Side-chain preferences of a nanobody modelled against NAD(P)H dehydrogenase (quinone)

The target is a eukaryotic NAD(P)H dehydrogenase (quinone).

Target sequence: MATKIYIVYYSTYGHVEKLAHEILKGASSVEGVEAKLWQVPETLPEEVLGKLGAPPKSDVPVITASELPEADGFIFGFPTRFGMMAAQFKAFFDSTGGLWRTQQLAGKPAAALVLRGVAKRLPP

Starting nanobody sequence: EVQLVESGGGLVQPGRSLTLSCAASGFTFPFFAMGWYRQAPGKQRELVAAIEFGEPYYADSVKGRFTISRDNAKNSIYLQMNSLRPEDTALYYCAADDEREDKIYWGQGTQVTVSS

This is the structural model for those sequences.
């Protein structure tokens, strides 16, 4: 019935997370769209995050690869460093390679809406 | 106060090597993405190499010739530049990407000139 859009992000300091919530509001206002917000797993130890001054992670659900096939489409958000995708989000994409190989995600539309900087490529 | 101090630039002949150094202070060095930019006369400043938690990146024009490295004990990054070409002539800047403040800190630059 409704088109399911997953908004999947990484955020170190909450900046990408704030923009992801604004995207959620916009997507949820579209008739026939069901939008859901997900964060990706953190790859840094809590000790390191504390030294960076990162705030605690929010209670937004953490996505796993098994949830990806449920969506009809994706919006990905991540910070950049020198214009490159943050390592934490790249690690998530690397973990999804099995779904691409089994074609469970093939044909699903995806956009990278970069909330800080611009990613030049999306995985198929 | 963030400070980035470059050194190691100079005049060299094509095909030779140089090593640039950048000493950093005033931030939690091991956890920042660090990089090298360069700016030739009349051109825009461009990213040459970057390193994030030990993972390097290189511009296509320097892959295989330049190597970035990081020494957390000395709060320094290095750029090993081999097989230098005249088109590598530029002012080379050390940079640190502060994601929290959404800004890049810059050094003052060190000149590299590759000429016969």
């Amino acid at each position: 019935m409704a088109t399911k859009i997953y908004i999947v992000y990484y955020s170190t300091y909450g900046h990408v997370e704030k923009l992801a919530h604004e995207i959620l509001k916009g997507a949820s206002s579209v008739e026939g769209v069901e939008a859901k917000l997900w964060q990706v797993p953190e790859t840094l130890p809590e000790e390191v995050l504390g030294k960076l001054g990162a705030p605690p992670k929010s209670d937004v659900p953490v996505i796993t690869a098994s949830e990806l096939p449920e969506a009809d489409g994706f919006i990905f958000g991540f910070p950049t460093r020198f214009g490159m995708m943050a390592a934490q989000f790249k690690a998530f994409f690397d973990s999804t390679g099995g779904l691409w190989r089994t074609q469970q995600l093939a044909g699903k539309p995806a956009a990278a809406l970069v909330l800080r900087g611009v990613a030049k490529r999306l995985p198929p | 106060e963030v400070q980035l101090v470059e050194s190691g630039g100079g005049l060299v002949q094509p095909g030779r090597s140089l090593t640039l150094s950048c000493a950093a202070s005033g931030f939690t060095f091991p956890f920042f993405a660090m990089g090298w930019y360069r700016q030739a006369p009349g051109k825009q400043r461009e990213l040459v190499a970057a390193i994030e938690f030990g993972e390097p990146y290189y511009a296509d024009s320097v892959k295989g010739r330049f190597t970035i490295s990081r020494d957390n004990a000395k709060n320094s990054i290095y750029l090993q530049m081999n097989s230098l070409r005249p088109e590598d002539t530029a002012l080379y800047y050390c940079a640190a990407d502060d994601e929290r403040e959404d800004k890049i800190y810059w050094g003052q630059g060190t000149q590299v000139t590759v000429s016969s």

Every structure and every effect on binding described here is a computed prediction, not a measurement.

The first design puts tryptophan in place of the nanobody's Tyr57 and serine in place of Ala96, and computed binding is about the same. Either aromatic ring rests on target Met84, while position 96 only grazes target Phe82. The starting sequence remains the incumbent, the best design so far, which each new design builds on and replaces only by improving on it.

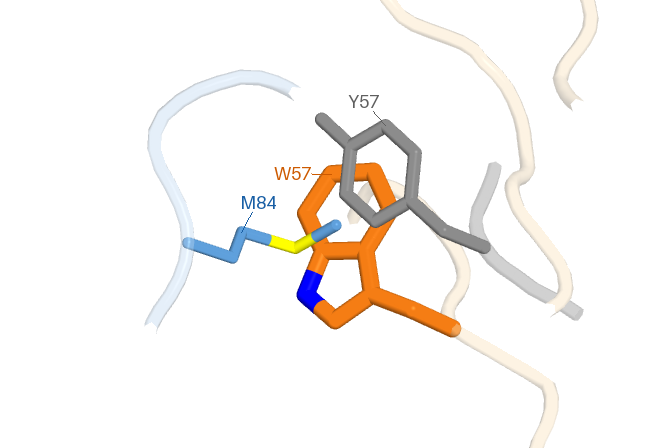
Tryptophan in place of Tyr57 beside target Met84, with the old side chain gray, the new one orange and the target blue. Only one of the repeated predictions is pictured each time, with dashes for its possible hydrogen bonds; only those that persist from model to model count as bonds in the text.

With glutamine in place of Ala33 and tyrosine in place of Ala50, the modelled interface fares much as before. Both alanines lie against target Phe82, but the variant cannot be placed reliably, so its contacts are unknown.

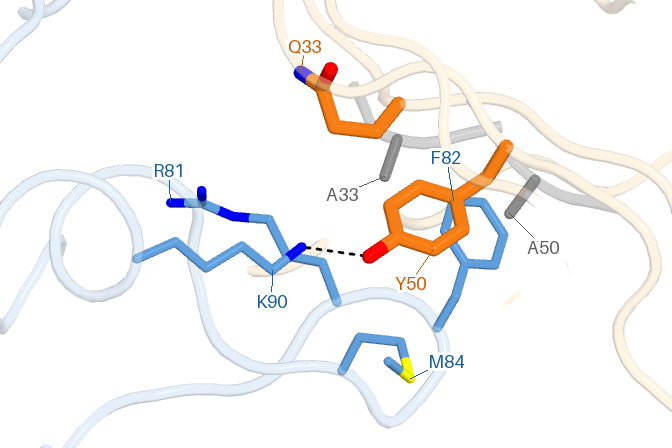
Glutamine in place of Ala33 and tyrosine in place of Ala50, with target Arg81, Phe82 and Met84.

Phenylalanine in place of Ala33, together with isoleucine in place of Met34, leaves predicted binding level. Position 33 keeps target Arg81 but loses target Phe82, and position 34 stays marginal. Binder Phe31 gives up target Val48, Lys51 and Leu52, while binder Phe32 and Phe53 take over part of that patch, perhaps compensating.

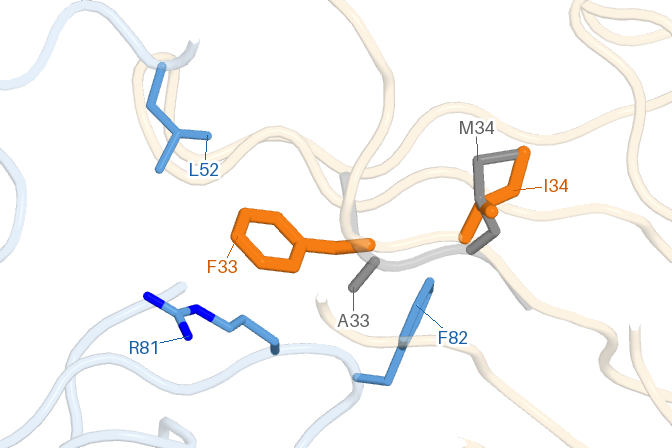
Phenylalanine in place of Ala33 and isoleucine in place of Met34, with target Leu52, Arg81 and Phe82.

Isoleucine in place of Thr28 is computed to be neutral. It settles against target Lys51, which threonine only brushes, and binder Leu47 reaches target Met84, but the added packing brings no evident benefit.

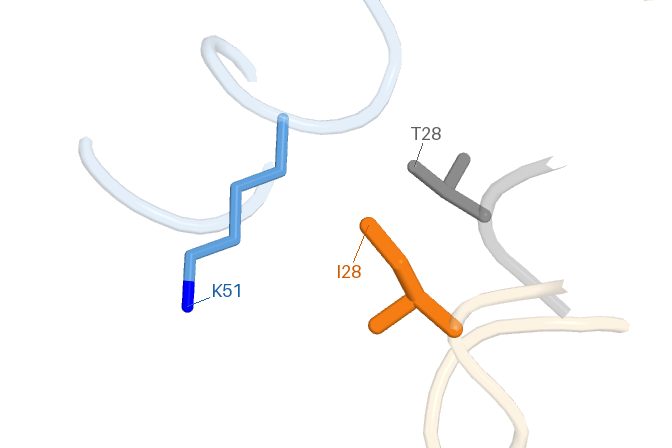
Isoleucine in place of Thr28, beside target Lys51.

A design with aspartate in place of Glu99 and glutamate in place of Ile104 is predicted to bind more weakly. In the incumbent, Glu99 hydrogen-bonds to target Thr12 and forms a salt bridge with target Arg81, while Ile104 lies against target Phe82. A shorter acid might not reach, and a charge may suit the ring poorly, but the variant's placement is uncertain and neither swap can be singled out.

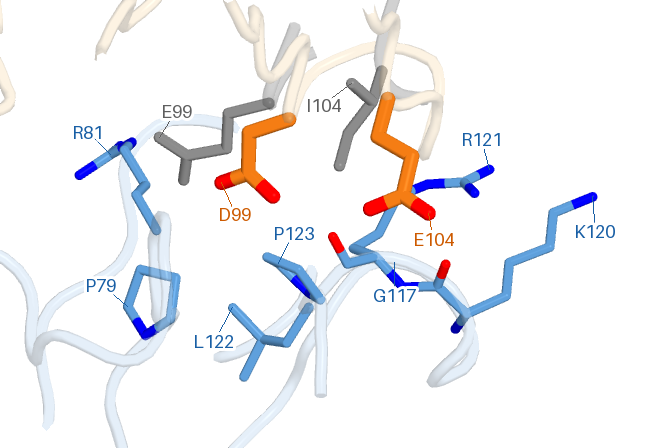
Aspartate in place of Glu99 and glutamate in place of Ile104, with target residues including Pro79, Arg81 and Arg121.

With tryptophan in place of Phe53 and serine in place of Asp98, computed binding goes up, and both swaps are carried forward. Position 53 still meets target Leu44, position 98 still skims target Arg116, and binder Glu52 loses its packing against target Arg81. These contacts explain neither the gain nor which swap supplies it.

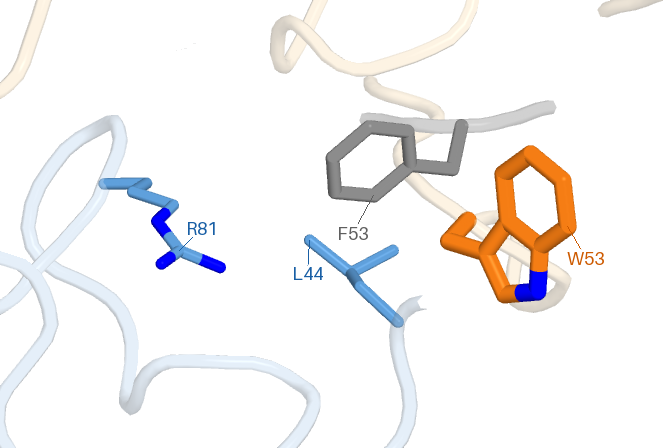
Tryptophan in place of Phe53, with target Leu44 and Arg81.

Isoleucine in place of Phe32 improves the modelled interface and joins the incumbent. The phenylalanine has no stable partner, whereas isoleucine nestles against target Leu52 and Arg81. The nanobody also shifts: its Phe29 meets target Leu52 and Gly53, its Pro30 meets target Lys51, and its Phe31 leaves target Val48 and Leu52. The gain may reflect this reseating as much as the side chain itself.

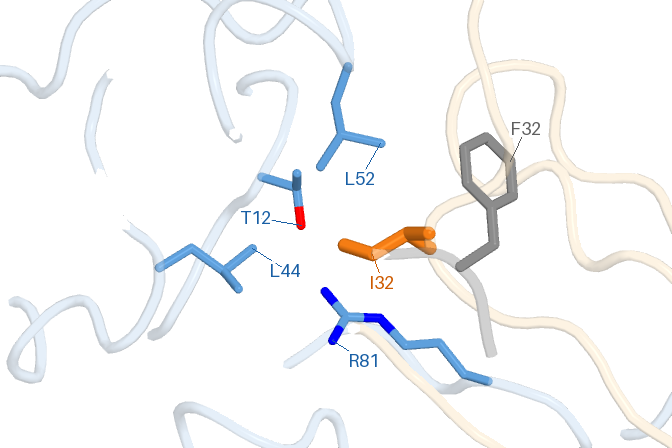
Isoleucine in place of Phe32, with target Thr12, Leu44, Leu52 and Arg81.

Serine in place of Arg100 makes little difference to computed binding. Contact with target Tyr13 survives, but hydrogen bonds from binder positions 100 and 97 to the backbone of target Gly53 and Phe82, respectively, disappear. New contact between binder Trp106 and target Leu122 may offset the loss.

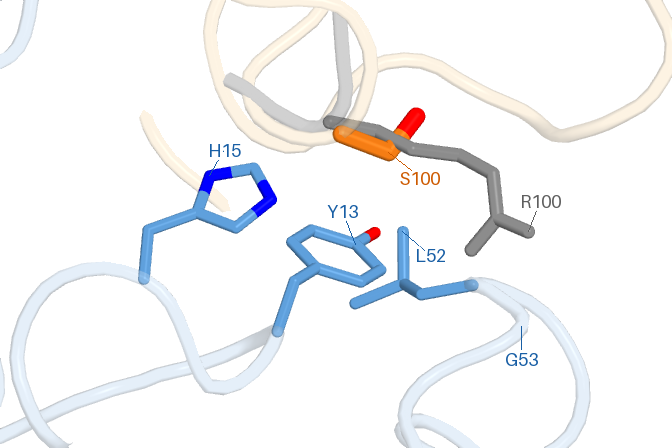
Serine in place of Arg100, with target Tyr13, His15, Leu52 and Gly53.

Given tryptophan in place of Ile104, the nanobody is about as likely to bind, by the model. Either side chain leans on target Phe82. Binder Trp106 gains target Leu122, but binder Asp97 and Pro30 lose target Phe82 and Lys51, respectively, suggesting an even trade.

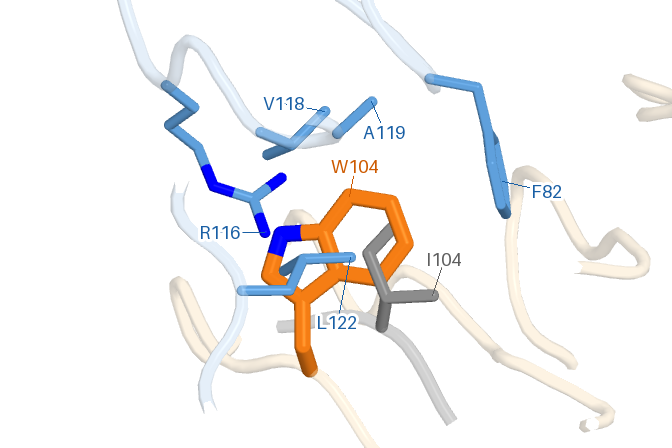
Tryptophan in place of Ile104, with target Phe82, Arg116 and Leu122.

Proline in place of Ile32 is computed to be unfavorable. It keeps target Leu52 but exchanges target Arg81 for Tyr13. Losing the arginine contact may be the cost, although proline could also constrain the loop awkwardly.

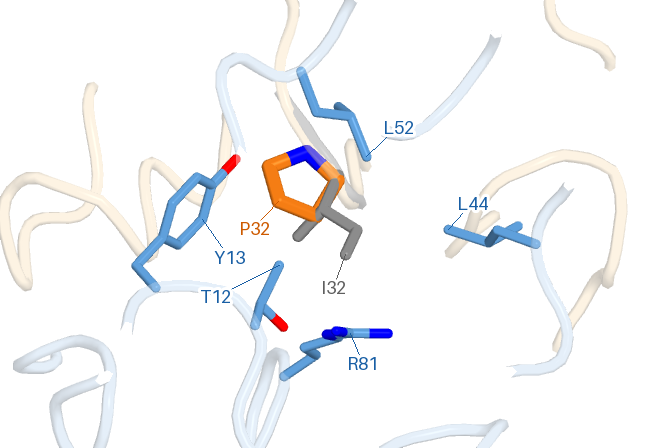
Proline in place of Ile32, with target Tyr13, Leu52 and Arg81.

With threonine in place of the binder's Glu52, computed binding goes down. Glutamate lies along target Arg81 and pairs with its charge, whereas the short, neutral threonine finds no lasting partner. A new backbone hydrogen bond between binder Arg100 and target His15 apparently fails to compensate.

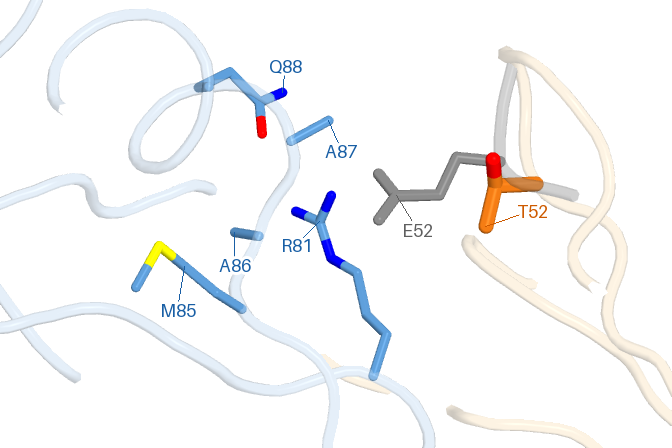
Threonine in place of Glu52, with target Arg81 and Ala87.

Tryptophan in place of Arg100 leaves predicted binding essentially unchanged. Like serine, it keeps target Tyr13 while the hydrogen bonds to the backbone of target Gly53 and Phe82 are lost. That such different side chains fare alike suggests a tolerant position.

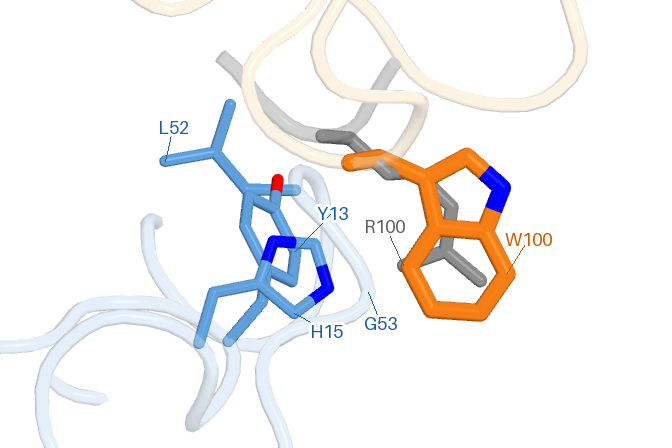
Tryptophan in place of Arg100, with target Tyr13 and Gly53.

When arginine stands in place of Gly35, the modelled interface deteriorates sharply. Arginine presses on target Phe82, which glycine scarcely reaches, but binder Ala50, Glu52 and Tyr57 lose their packing against target Phe82, Arg81 and Met84, respectively. A long, charged side chain probably crowds this largely hydrophobic patch.

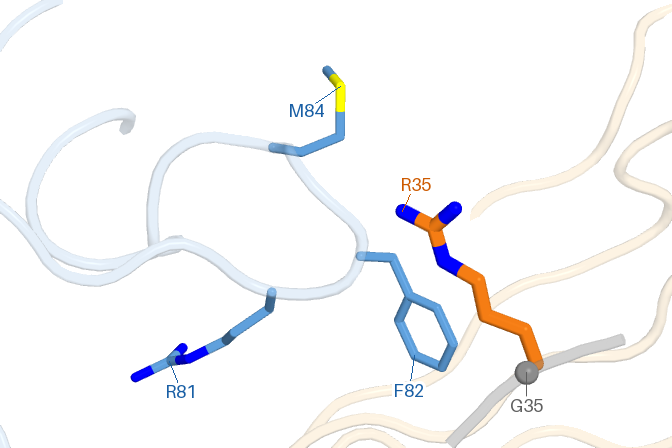
Arginine in place of Gly35, with target Arg81, Phe82 and Met84.

A design with aspartate in place of Ile32 and glycine in place of Asp102 is predicted to bind more tightly and becomes the incumbent. Asp32 gives up target Leu52 but hydrogen-bonds to target Tyr13 and forms a salt bridge with target Arg81. Gly102 forfeits a salt bridge to target Arg116, and binder Arg100 gains a hydrogen bond to the backbone of target Leu52. The new polar contacts plausibly outweigh the lost one, though neither swap is tested alone.

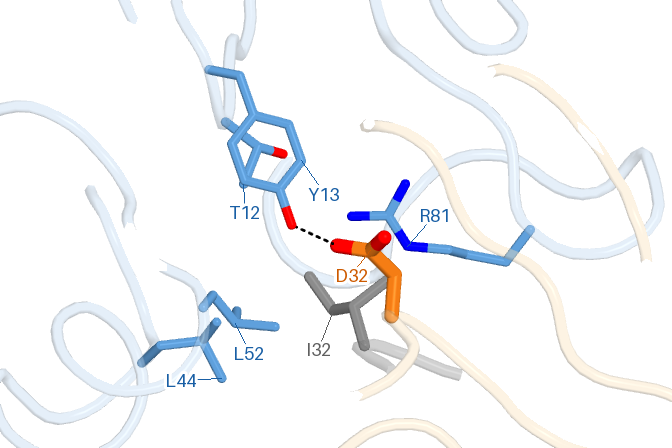
Aspartate in place of Ile32, with target Tyr13, Leu52 and Arg81.

Tryptophan in place of Ala50 is computed to be favorable and is kept. Alanine reaches only target Phe82, whereas the broad indole also covers target Met84, taking over from binder Tyr57. Binder Trp53 additionally meets target Lys51. Fuller burial of the two hydrophobic residues is a likely source of the gain.

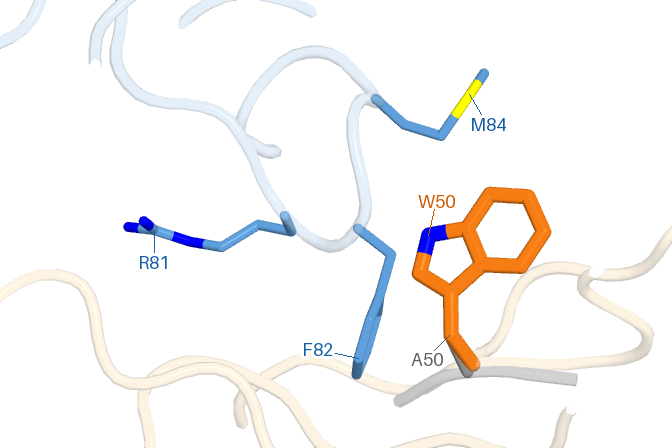
Tryptophan in place of Ala50, with target Arg81, Phe82 and Met84.

Leucine in place of Trp50 makes the nanobody less likely to bind, by the model. It still touches target Phe82 and Met84, and binder Tyr57 returns to the methionine, but binder Trp53 loses target Lys51. The smaller side chain presumably covers the patch less completely.

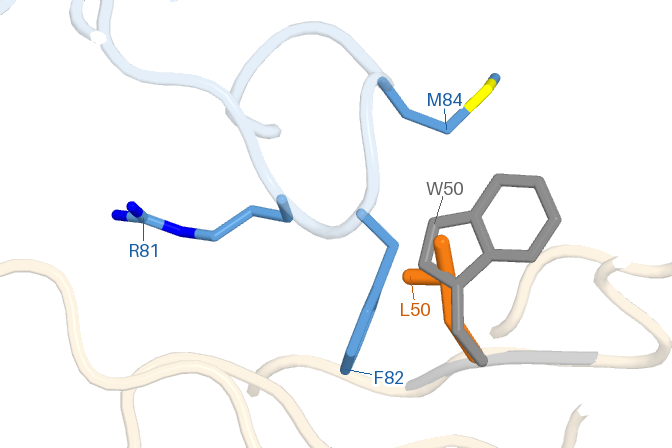
Leucine in place of Trp50, with target Arg81, Phe82 and Met84.

With serine in place of the binder's Glu52, computed binding goes down steeply. In this incumbent, glutamate both pairs with target Arg81 and hydrogen-bonds to the backbone of target Ala87. Serine holds no consistent contact, and new packing by its neighbors does not rescue it. As with threonine, the missing reach and charge seem responsible.

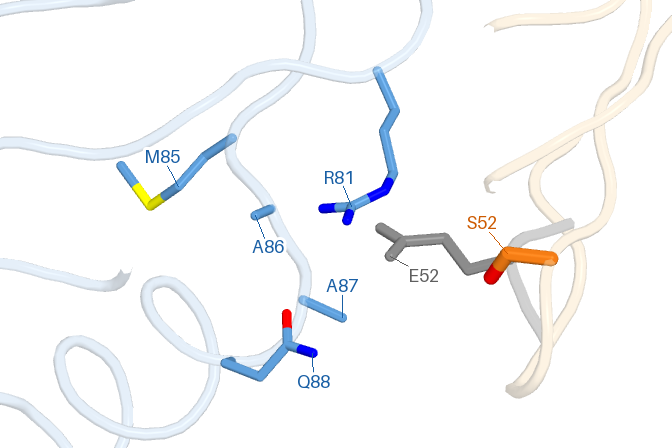
Serine in place of Glu52, with target Arg81 and Ala87.

The best design overall carries Asp32, Trp50, Trp53, Ser98 and Gly102. It is predicted to bind far more tightly than the starting nanobody, although its interface is modelled with only moderate confidence.

Final sequence: EVQLVESGGGLVQPGRSLTLSCAASGFTFPFDAMGWYRQAPGKQRELVAWIEWGEPYYADSVKGRFTISRDNAKNSIYLQMNSLRPEDTALYYCAADSEREGKIYWGQGTQVTVSS

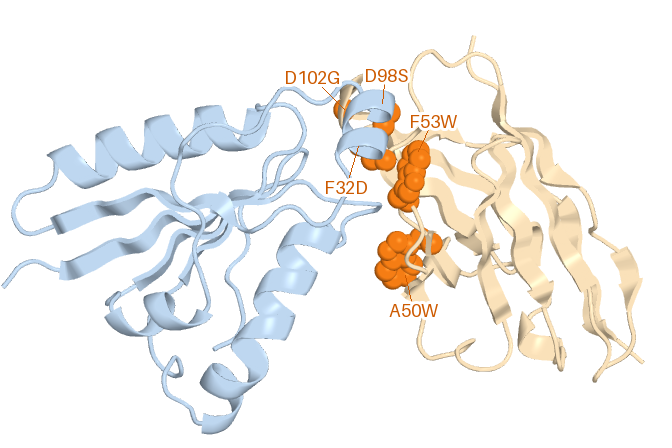
The final complex, with the target pale blue, the nanobody pale orange and side chains that differ from the start as orange spheres.

The predictions favor a binder organized around target Arg81 and Phe82. The arginine is met by acids at binder positions 32, 52 and 99, which also hydrogen-bond to target Tyr13, Ala87 and Thr12, respectively. The evidence is firmest for Glu52, since the other two acids are introduced or altered only in paired swaps. Target Phe82 and Met84 favor a broad hydrophobic side chain at binder position 50, with tryptophan the best tried, while binder Ala33, Tyr37, Leu47, Ala95, Asp97 and Ile104 surround the phenylalanine. Binder Phe29, Pro30 and Trp53 supply nonpolar cover for the target stretch from Leu44 to Gly53.

By the same predictions, binder position 100 tolerates very different side chains, and extra bulk at 28, 57 or 104 shows no benefit. The swaps to avoid are arginine at 35, short neutral residues at 52, proline at 32, leucine in place of Trp50, and the combination of aspartate at 99 with glutamate at 104.